A nanobody against a bacterial TusA family sulfurtransferase

The surface that this nanobody covered on its target, a bacterial sulfurtransferase of the TusA family, ran across helices, over a neighboring strand and out to the N-terminus. It mixed exposed hydrophobic side chains, including a tryptophan, with charges of both signs. All structures and binding effects described here were computed, and however reasonable they look, none was measured.

Target sequence: MATAKPDWSCTHEFDGGEKECGELLLDLRLYFDPLEAGARVCVIANDPGAWIDLPAWCRVTGHRLLDKVHPFYLIEKKSI

Starting nanobody: QVQLQESGGGLVQAGGSLRLSCTYSGQTSSIEDMGWFRQAPGKERETVATIERIGGRTQYADAVKGRFTISRDNAKDTVYLEMNSLKPEDTAVYYCASESSGTYQFYSGNWGQGTQVTVSS

Predicted structure:
Amino acid sequence: MATAKPDWSCTHEFDGGEKECGELLLDLRLYFDPLEAGARVCVIANDPGAWIDLPAWCRVTGHRLLDKVHPFYLIEKKSI
Amino acid sequence: QVQLQESGGGLVQAGGSLRLSCTYSGQTSSIEDMGWFRQAPGKERETVATIERIGGRTQYADAVKGRFTISRDNAKDTVYLEMNSLKPEDTAVYYCASESSGTYQFYSGNWGQGTQVTVSS
């Protein structure tokens, strides 16, 4: 995987570190809850399961997964 | 619904080569992206390589760049990992995984059963 963050235009950064996906998704939900619609978060998630779980989380929550280059994920906070 | 089956692992001497295969099946028609992952004893699973369905963009862990190649053959519903110049540190169980718009799985992901690769020095 790429070891450097892609050149994305992020409004926020979330460092999930080595968290496993259960803890990761809980923390990510709490982080995203207060964000304004359209906020672009560069998420760092080193757990290999994130490659499956972050796209699924976006589908369930309605957030948009704009790009993924593990361990980096560009997620846009949903509108309304 | 997507079932994954890895094969091709084995014992090989350092400097050798192996090709792993991952055959996917099931009722979903939209397998978007595929990846290879590995786990050495006592260590956490790590990403090795991924390949996107659209455009075929590939990504590799730094430790395997220039030595491993991921590819897919849609006619056979199979993704491959060609491993060259193998090193003892490549010893691990190798797992295939899929990311598909038809899956809602969380925690643990949709993984194959794994295939053991052992590289002797």

Residues are numbered sequentially along each chain, without an antibody numbering scheme. In the starting model, the nanobody's F37 and T50 lay against target W51, its CDR2 faced the strand around target D67, and its CDR3 spread over the helical surface. Each variant carried one or two substitutions in the nanobody and was compared with the parent sequence, meaning the best design up to that point.

The first variant combined S98N and E99D in CDR3, and computed binding went down sharply. S98 had only grazed target W51 and I52, but E99 had rested on target W51 and P55 while forming salt bridges with R59 and K68. Aspartate keeps the charge on a shorter arm and may not have reached both partners. The variant had no reliable pose in which to check this.

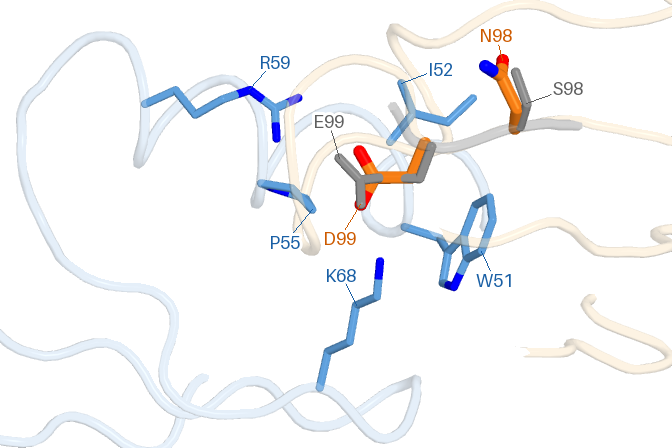
E99D and S98N laid onto the parent's pose near target W51, R59 and K68, with old side chains in gray, new ones in orange and target residues in blue. Only one of the repeated predictions is pictured each time, with dashes for its possible hydrogen bonds; the description keeps to bonds found in a majority of the models.

R57K with Y107L was inferior by the score. R57, in CDR2, had made a salt bridge with target D67, and Y107, in CDR3, a backbone hydrogen bond to target D53. Lysine and leucine could in principle keep both interactions, so with the variant's placement uncertain, the contacts did not explain the loss.

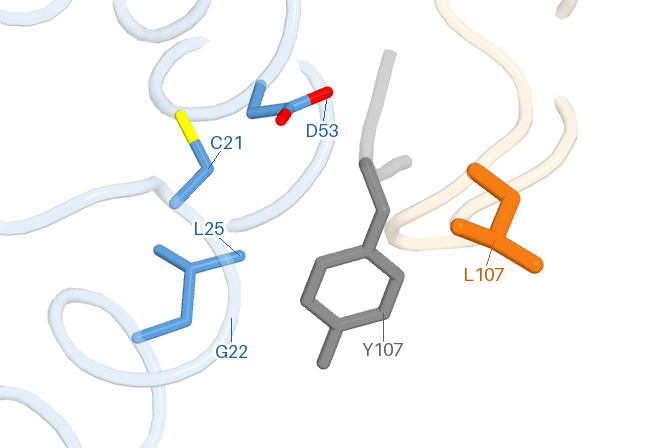
Y107L near target C21, G22, L25 and D53.

Pairing R57S with E99R also lowered computed binding, and left no dependable model of the complex. Serine removed the charge that had paired with target D67, while arginine put a positive charge where glutamate had bridged target R59 and K68. Either lost attraction or new repulsion could have been responsible.

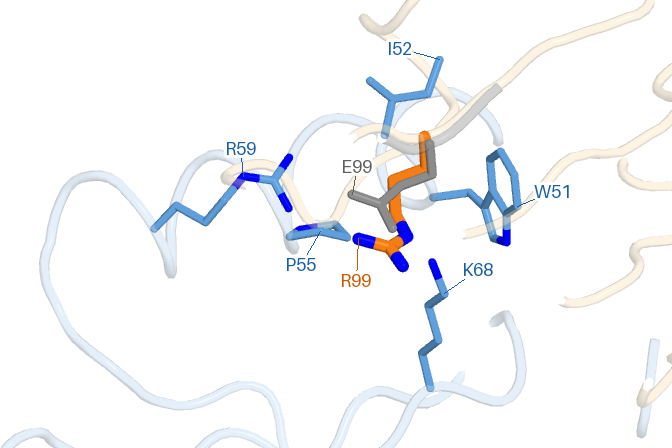
E99R placed on the parent's pose, with target W51, P55, R59 and K68.

With D33M in CDR1 and S101E in CDR3, computed binding fell a long way. D33 had lain against target W51 and formed a salt bridge with target K68, which methionine cannot do. S101 had just brushed target R59. A glutamate there might seem a good partner for the arginine, but no trustworthy pose emerged to show such a pairing.

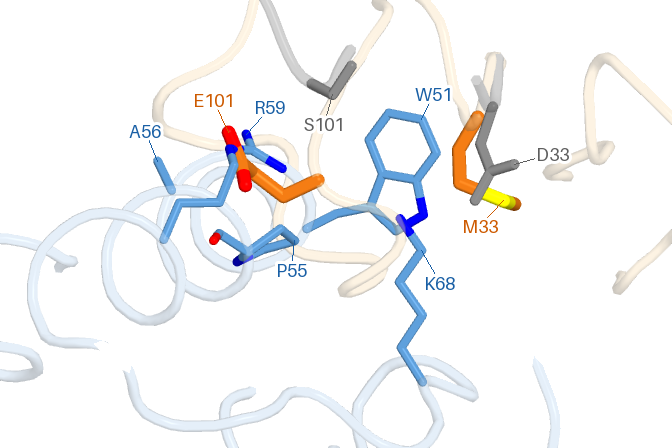
D33M and S101E overlaid on the parent's pose beside target W51, R59 and K68.

The variant carrying E52D and Y107R was far inferior by the score, and could not be positioned with confidence. E52, in CDR2, had sat near the like charge of target D67, and aspartate kept that charge. Arginine at 107 replaced a ring with a flexible, charged chain beside target D53. Having an acid nearby was evidently not enough to make this combination work.

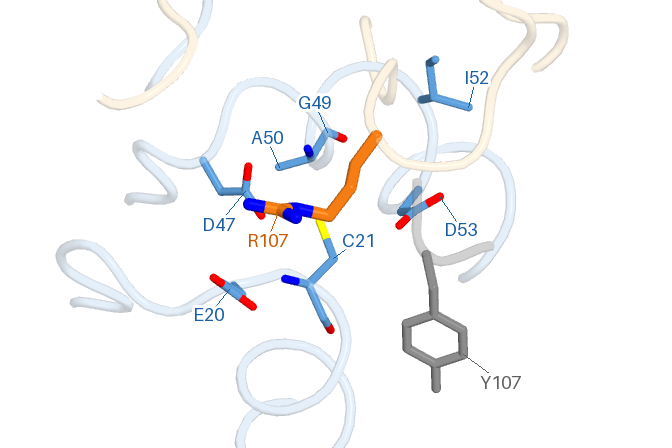
Y107R set onto the parent's pose near target E20, C21, I52 and D53.

Y104L, made alone in CDR3, sent computed binding steeply down. The tyrosine had packed against target V60, and the leucine variant had no well-defined pose. Leucine is ordinarily a reasonable neighbor for valine, so the smaller side chain may have left too little to hold this particular parent in place.

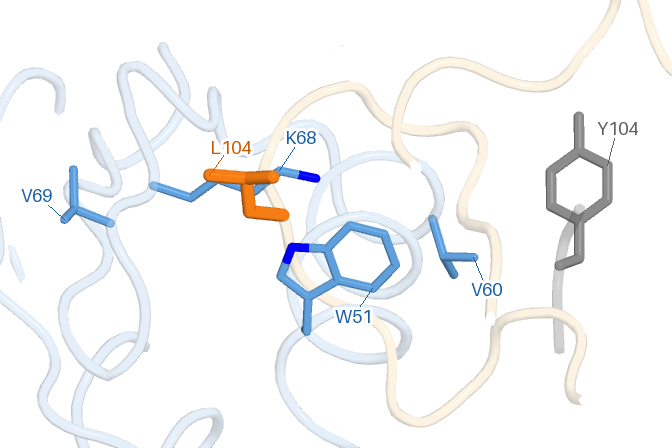
Y104L superimposed on the parent's pose, with target W51, V60, K68 and V69.

Next came D33N with R57S, which proved inferior by the score. Asparagine kept the shape of D33 without its charge, and serine dropped both the charge and the reach of R57. The salt bridges to target K68 and D67 were thus removed together, a plausible cause, although the resulting model was too uncertain to interpret.

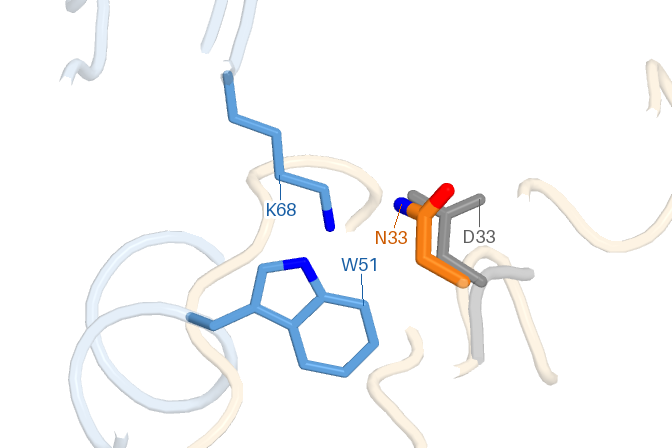
D33N laid onto the parent's pose next to target W51 and K68.

Computed binding went down for F106Y with G109A, both in CDR3. F106 had nestled among target L25, D53, A56, W57 and V60, and tyrosine added only a hydroxyl to its ring. G109 had no lasting target contact, but glycine permits backbone angles that alanine resists, so the loop's shape may have been affected. No convincing pose was available to settle it.

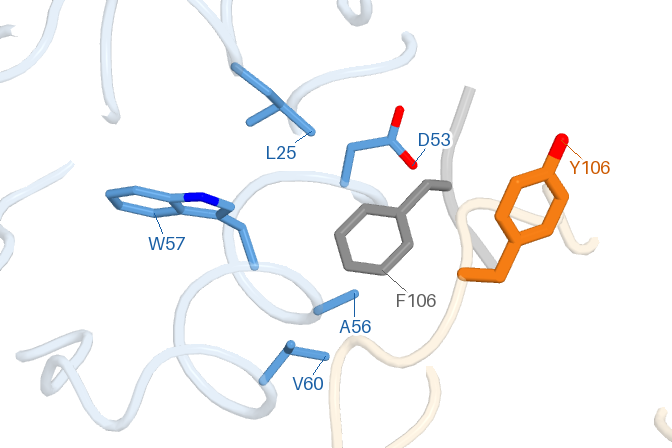
F106Y overlaid on the parent's pose among target L25, D53, A56, W57 and V60.

I54R together with E99P was inferior by the score as well, again without a clear binding position. I54, in CDR2, had not been in regular contact with the target. Proline at 99 removed the acid between target R59 and K68 and constrained the backbone, making it the likelier culprit of the two.

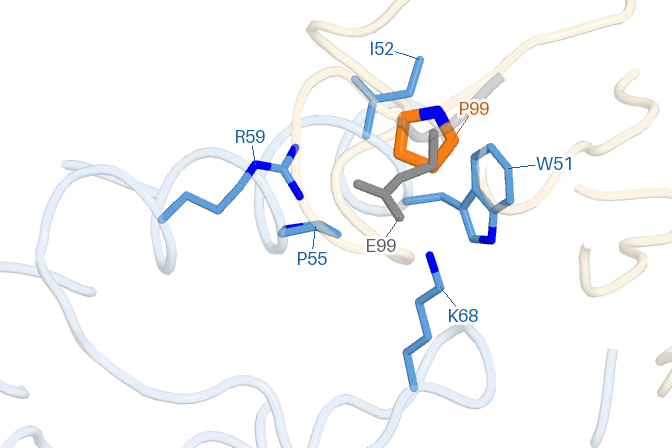
E99P placed on the parent's pose near target W51, P55, R59 and K68.

When R53M in CDR2 was combined with F106Y, computed binding went up. Neither arginine nor methionine at 53 touched the target consistently. Y106 kept the ring's packing on target L25, A56, W57 and V60, though not on D53, and S101 gained a backbone hydrogen bond to target R59. Since F106Y had also appeared in a losing pair, the gain could not be assigned to the hydroxyl. This variant became the parent sequence.

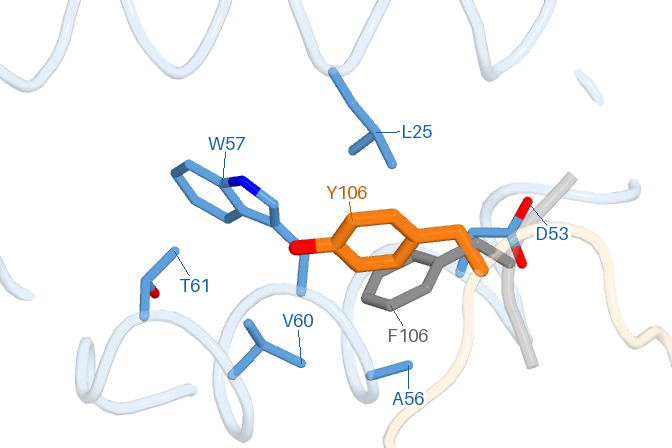
F106Y with target L25, D53, A56, W57, V60 and T61.

Adding T50F in CDR2 and Y104L gave a design that was superior by the score. T50 had packed only on target W51, whereas the larger phenylalanine also reached target M1 and H70. Nearby, the framework's T47 gained packing on target P48 and H70, while D62 lost contact with target A2. L104 lay against target R59 and V60, just as tyrosine had in this parent. Wider aromatic packing is an attractive explanation, given how Y104L had fared alone, but the background had changed too and T50F was not isolated. Both substitutions were carried forward.

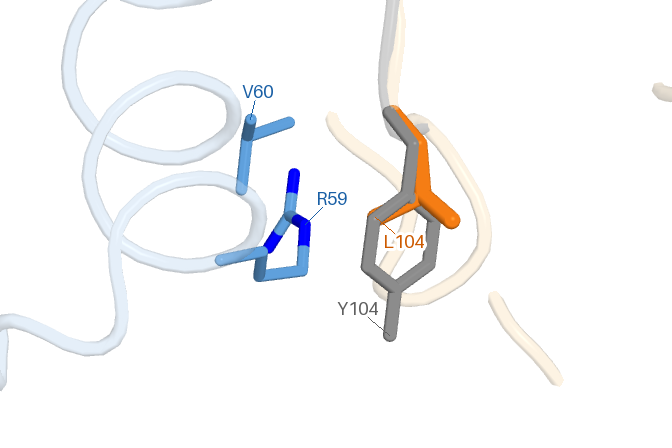
Y104L beside target R59 and V60.

On this new parent, E99D with S100K brought computed binding down heavily, and the pose became unreliable. Shortening E99 again put its salt bridges with target R59 and K68 at risk. S100 had made a backbone hydrogen bond to target R59, and lysine introduced a like charge beside that arginine. Either change may have unsettled this part of CDR3.

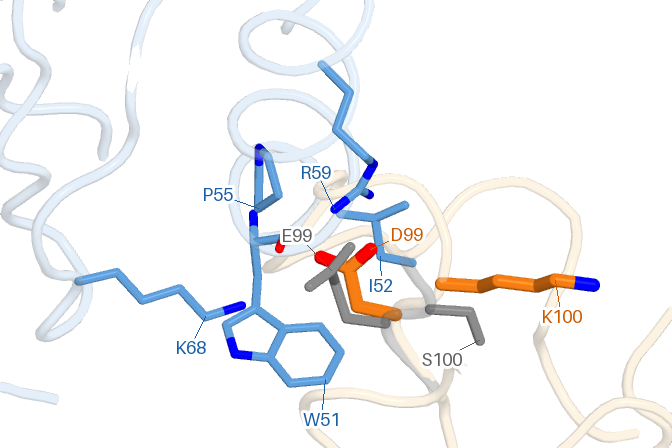
E99D and S100K set onto the parent's pose, with target W51, P55, R59 and K68.

Y106F plus Y107P was much inferior by the score. The first substitution restored the original ring over target L25, A56, W57 and V60. The second removed a tyrosine that by now packed on target C21, G22 and L25, besides its backbone hydrogen bond to target D53. Proline has no backbone NH to donate and restricts a loop, so it was the more suspect change, though no credible pose showed the damage.

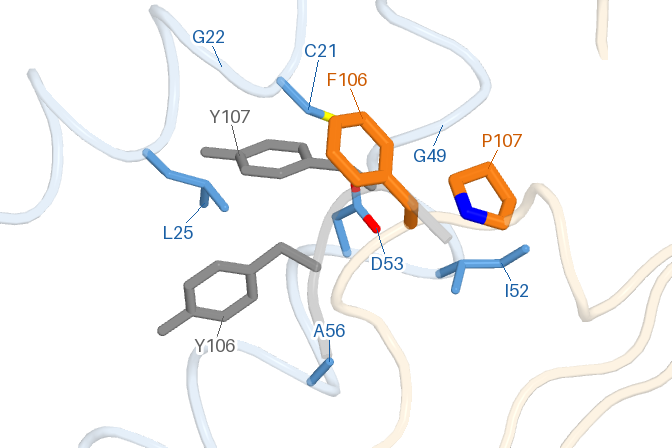
Y106F and Y107P laid onto the parent's pose near target C21, G22, L25, D53 and A56.

The combination of S98I and Y106H reduced computed binding. Isoleucine at 98 skimmed target W51 and I52 much as serine had. H106 left the patch formed by target L25, A56, W57 and V60, packing instead on I52 and D53 with a backbone hydrogen bond to D53. N110 picked up target I52, but L104 lost its packing on target R59, and Y107 on target C21 and G22. The smaller, more polar ring probably suited the hydrophobic patch less well.

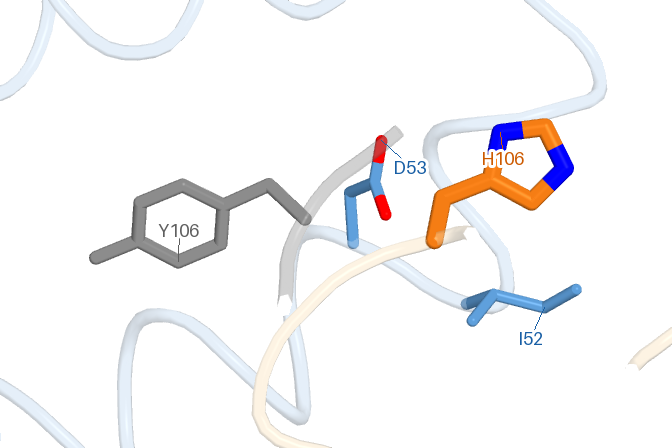
Y106H near target I52 and D53, with the old binder laid onto the new pose.

A large drop in computed binding followed S101G with L104G. S101 had made a backbone hydrogen bond to target R59, and L104 had packed on target R59 and V60, but the glycines merely grazed R59. T103 also lost its backbone hydrogen bond to that arginine, Y106 slipped off target L25, and the nanobody's Q59 lost its hydrogen bond to the backbone of target K68. Removing both side chains likely cost packing and loosened the loop.

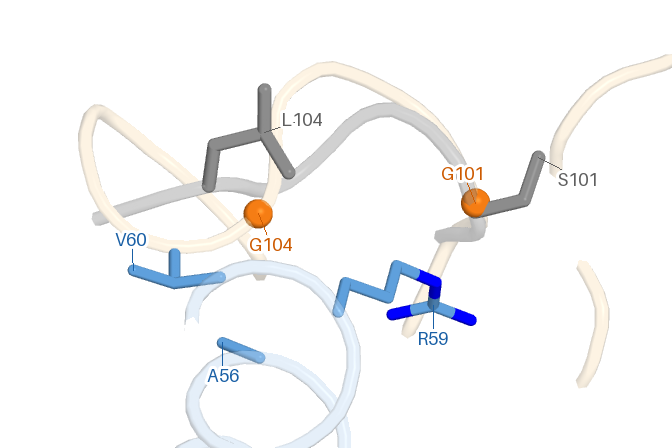
L104G and S101G with target A56, R59 and V60.

S100G with Y107E left computed binding about the same, so the parent sequence stayed. G100 kept the backbone hydrogen bond to target R59. E107 made no stable contact, giving up the tyrosine's packing on target C21, G22 and L25 and its bond to D53. S101 also lost its bond to target R59, and L104 and Y106 came off target V60. Gains may have offset this: Y60 formed a backbone hydrogen bond with target M1, and Y106 packed on target D53. The tyrosine at 107 was apparently dispensable in this pairing.

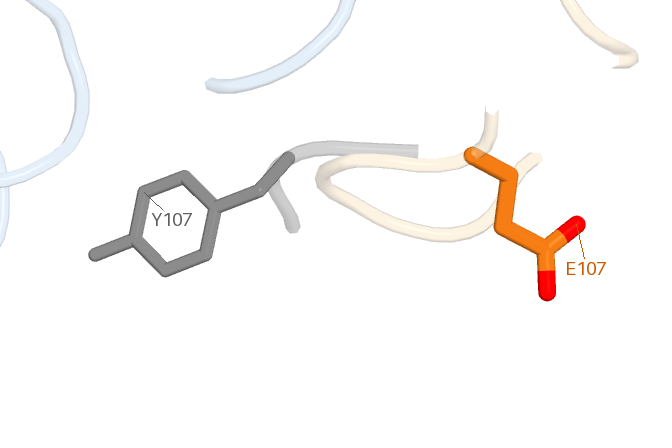
Y107E, with the old binder laid onto the new pose and no target residue close enough to draw.

S98D, a single substitution, was superior by the score and became the parent sequence. Aspartate touched target W51 and I52 as lightly as serine had. Elsewhere, Y106 gained packing on target D53, and Q59 lost its hydrogen bond to the backbone of target K68. These contacts did not explain the gain, which may have come from an effect on the shape of CDR3.

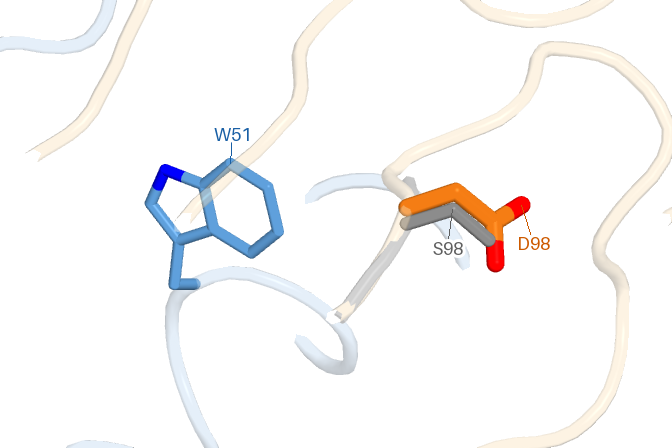
S98D next to target W51.

Changing that position again, with D98W, drove computed binding far down. The aspartate had sat at the fringe of target W51 and I52, and the tryptophan variant could not be placed reliably. A position with little target contact can still be short of room, and the bulky ring may have crowded the loop or the interface.

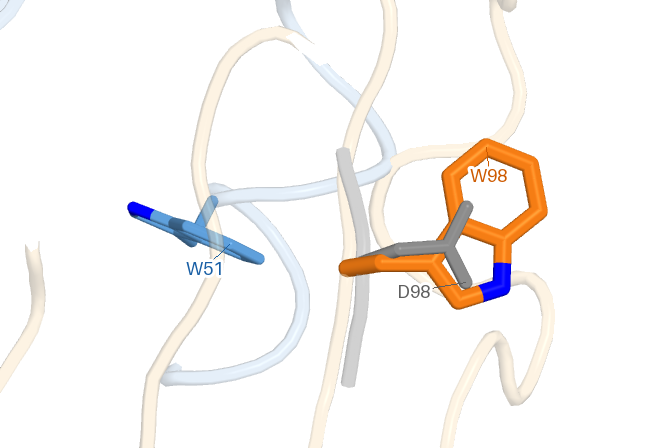
D98W superimposed on the parent's pose beside target W51.

Computed binding was essentially unchanged by S108N in CDR3, which was not kept. Serine had only skimmed target D53, and asparagine made no persistent contact. Y106 lost its packing on target V60, and Y107 on target C21 and G22, suggesting some play at this edge of the interface.

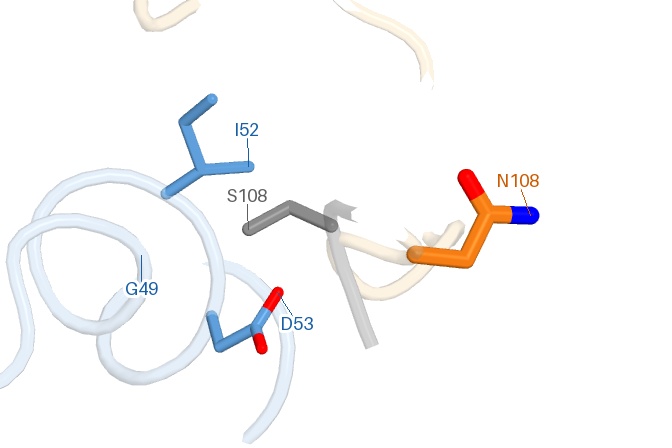
S108N near target G49, I52 and D53.

The best design overall was the S98D variant, which carried T50F, R53M, S98D, Y104L and F106Y. It was far superior to the starting nanobody by the score, and its interface was predicted with confidence.

Final nanobody: QVQLQESGGGLVQAGGSLRLSCTYSGQTSSIEDMGWFRQAPGKERETVAFIEMIGGRTQYADAVKGRFTISRDNAKDTVYLEMNSLKPEDTAVYYCADESSGTLQYYSGNWGQGTQVTVSS

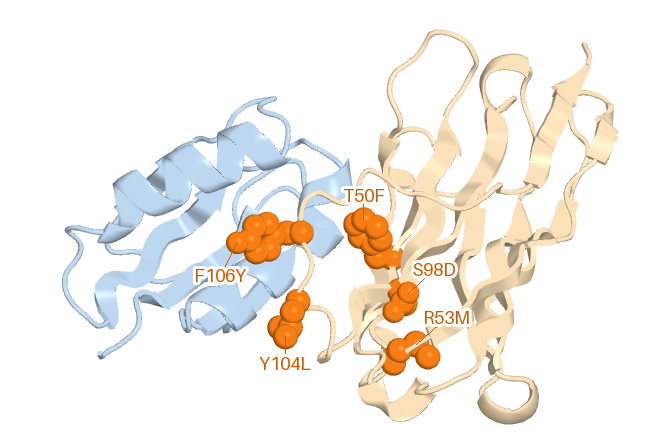
The final complex, with the target in pale blue, the nanobody in pale orange and the side chains that differ from the start as orange spheres.

For this target, the predictions favored aromatic packing in two areas, with matched charges alongside. The nanobody's F37 and F50 covered target W51, with F50 extending to M1 and H70, and W111 lay on target I52. Position 106 suited a phenylalanine or tyrosine ring over target L25, A56, W57 and V60. Position 104 supplied hydrophobic bulk against target R59 and V60, although leucine served there only alongside the other retained substitutions.

The favored charges were aspartate at 33 for target K68, a full-length glutamate at 99 for target R59 and K68, and arginine at 57 for target D67. Every variant that altered one of these was inferior by the score, though each also carried a second substitution. Residues 100, 101 and 103 held target R59 through backbone hydrogen bonds, and aspartate was the preferred residue at 98. The predictions argued against tryptophan at 98 and, less directly, against breaking the salt bridges, putting histidine at 106, placing proline at 99 or 107, or stripping both 101 and 104 down to glycine.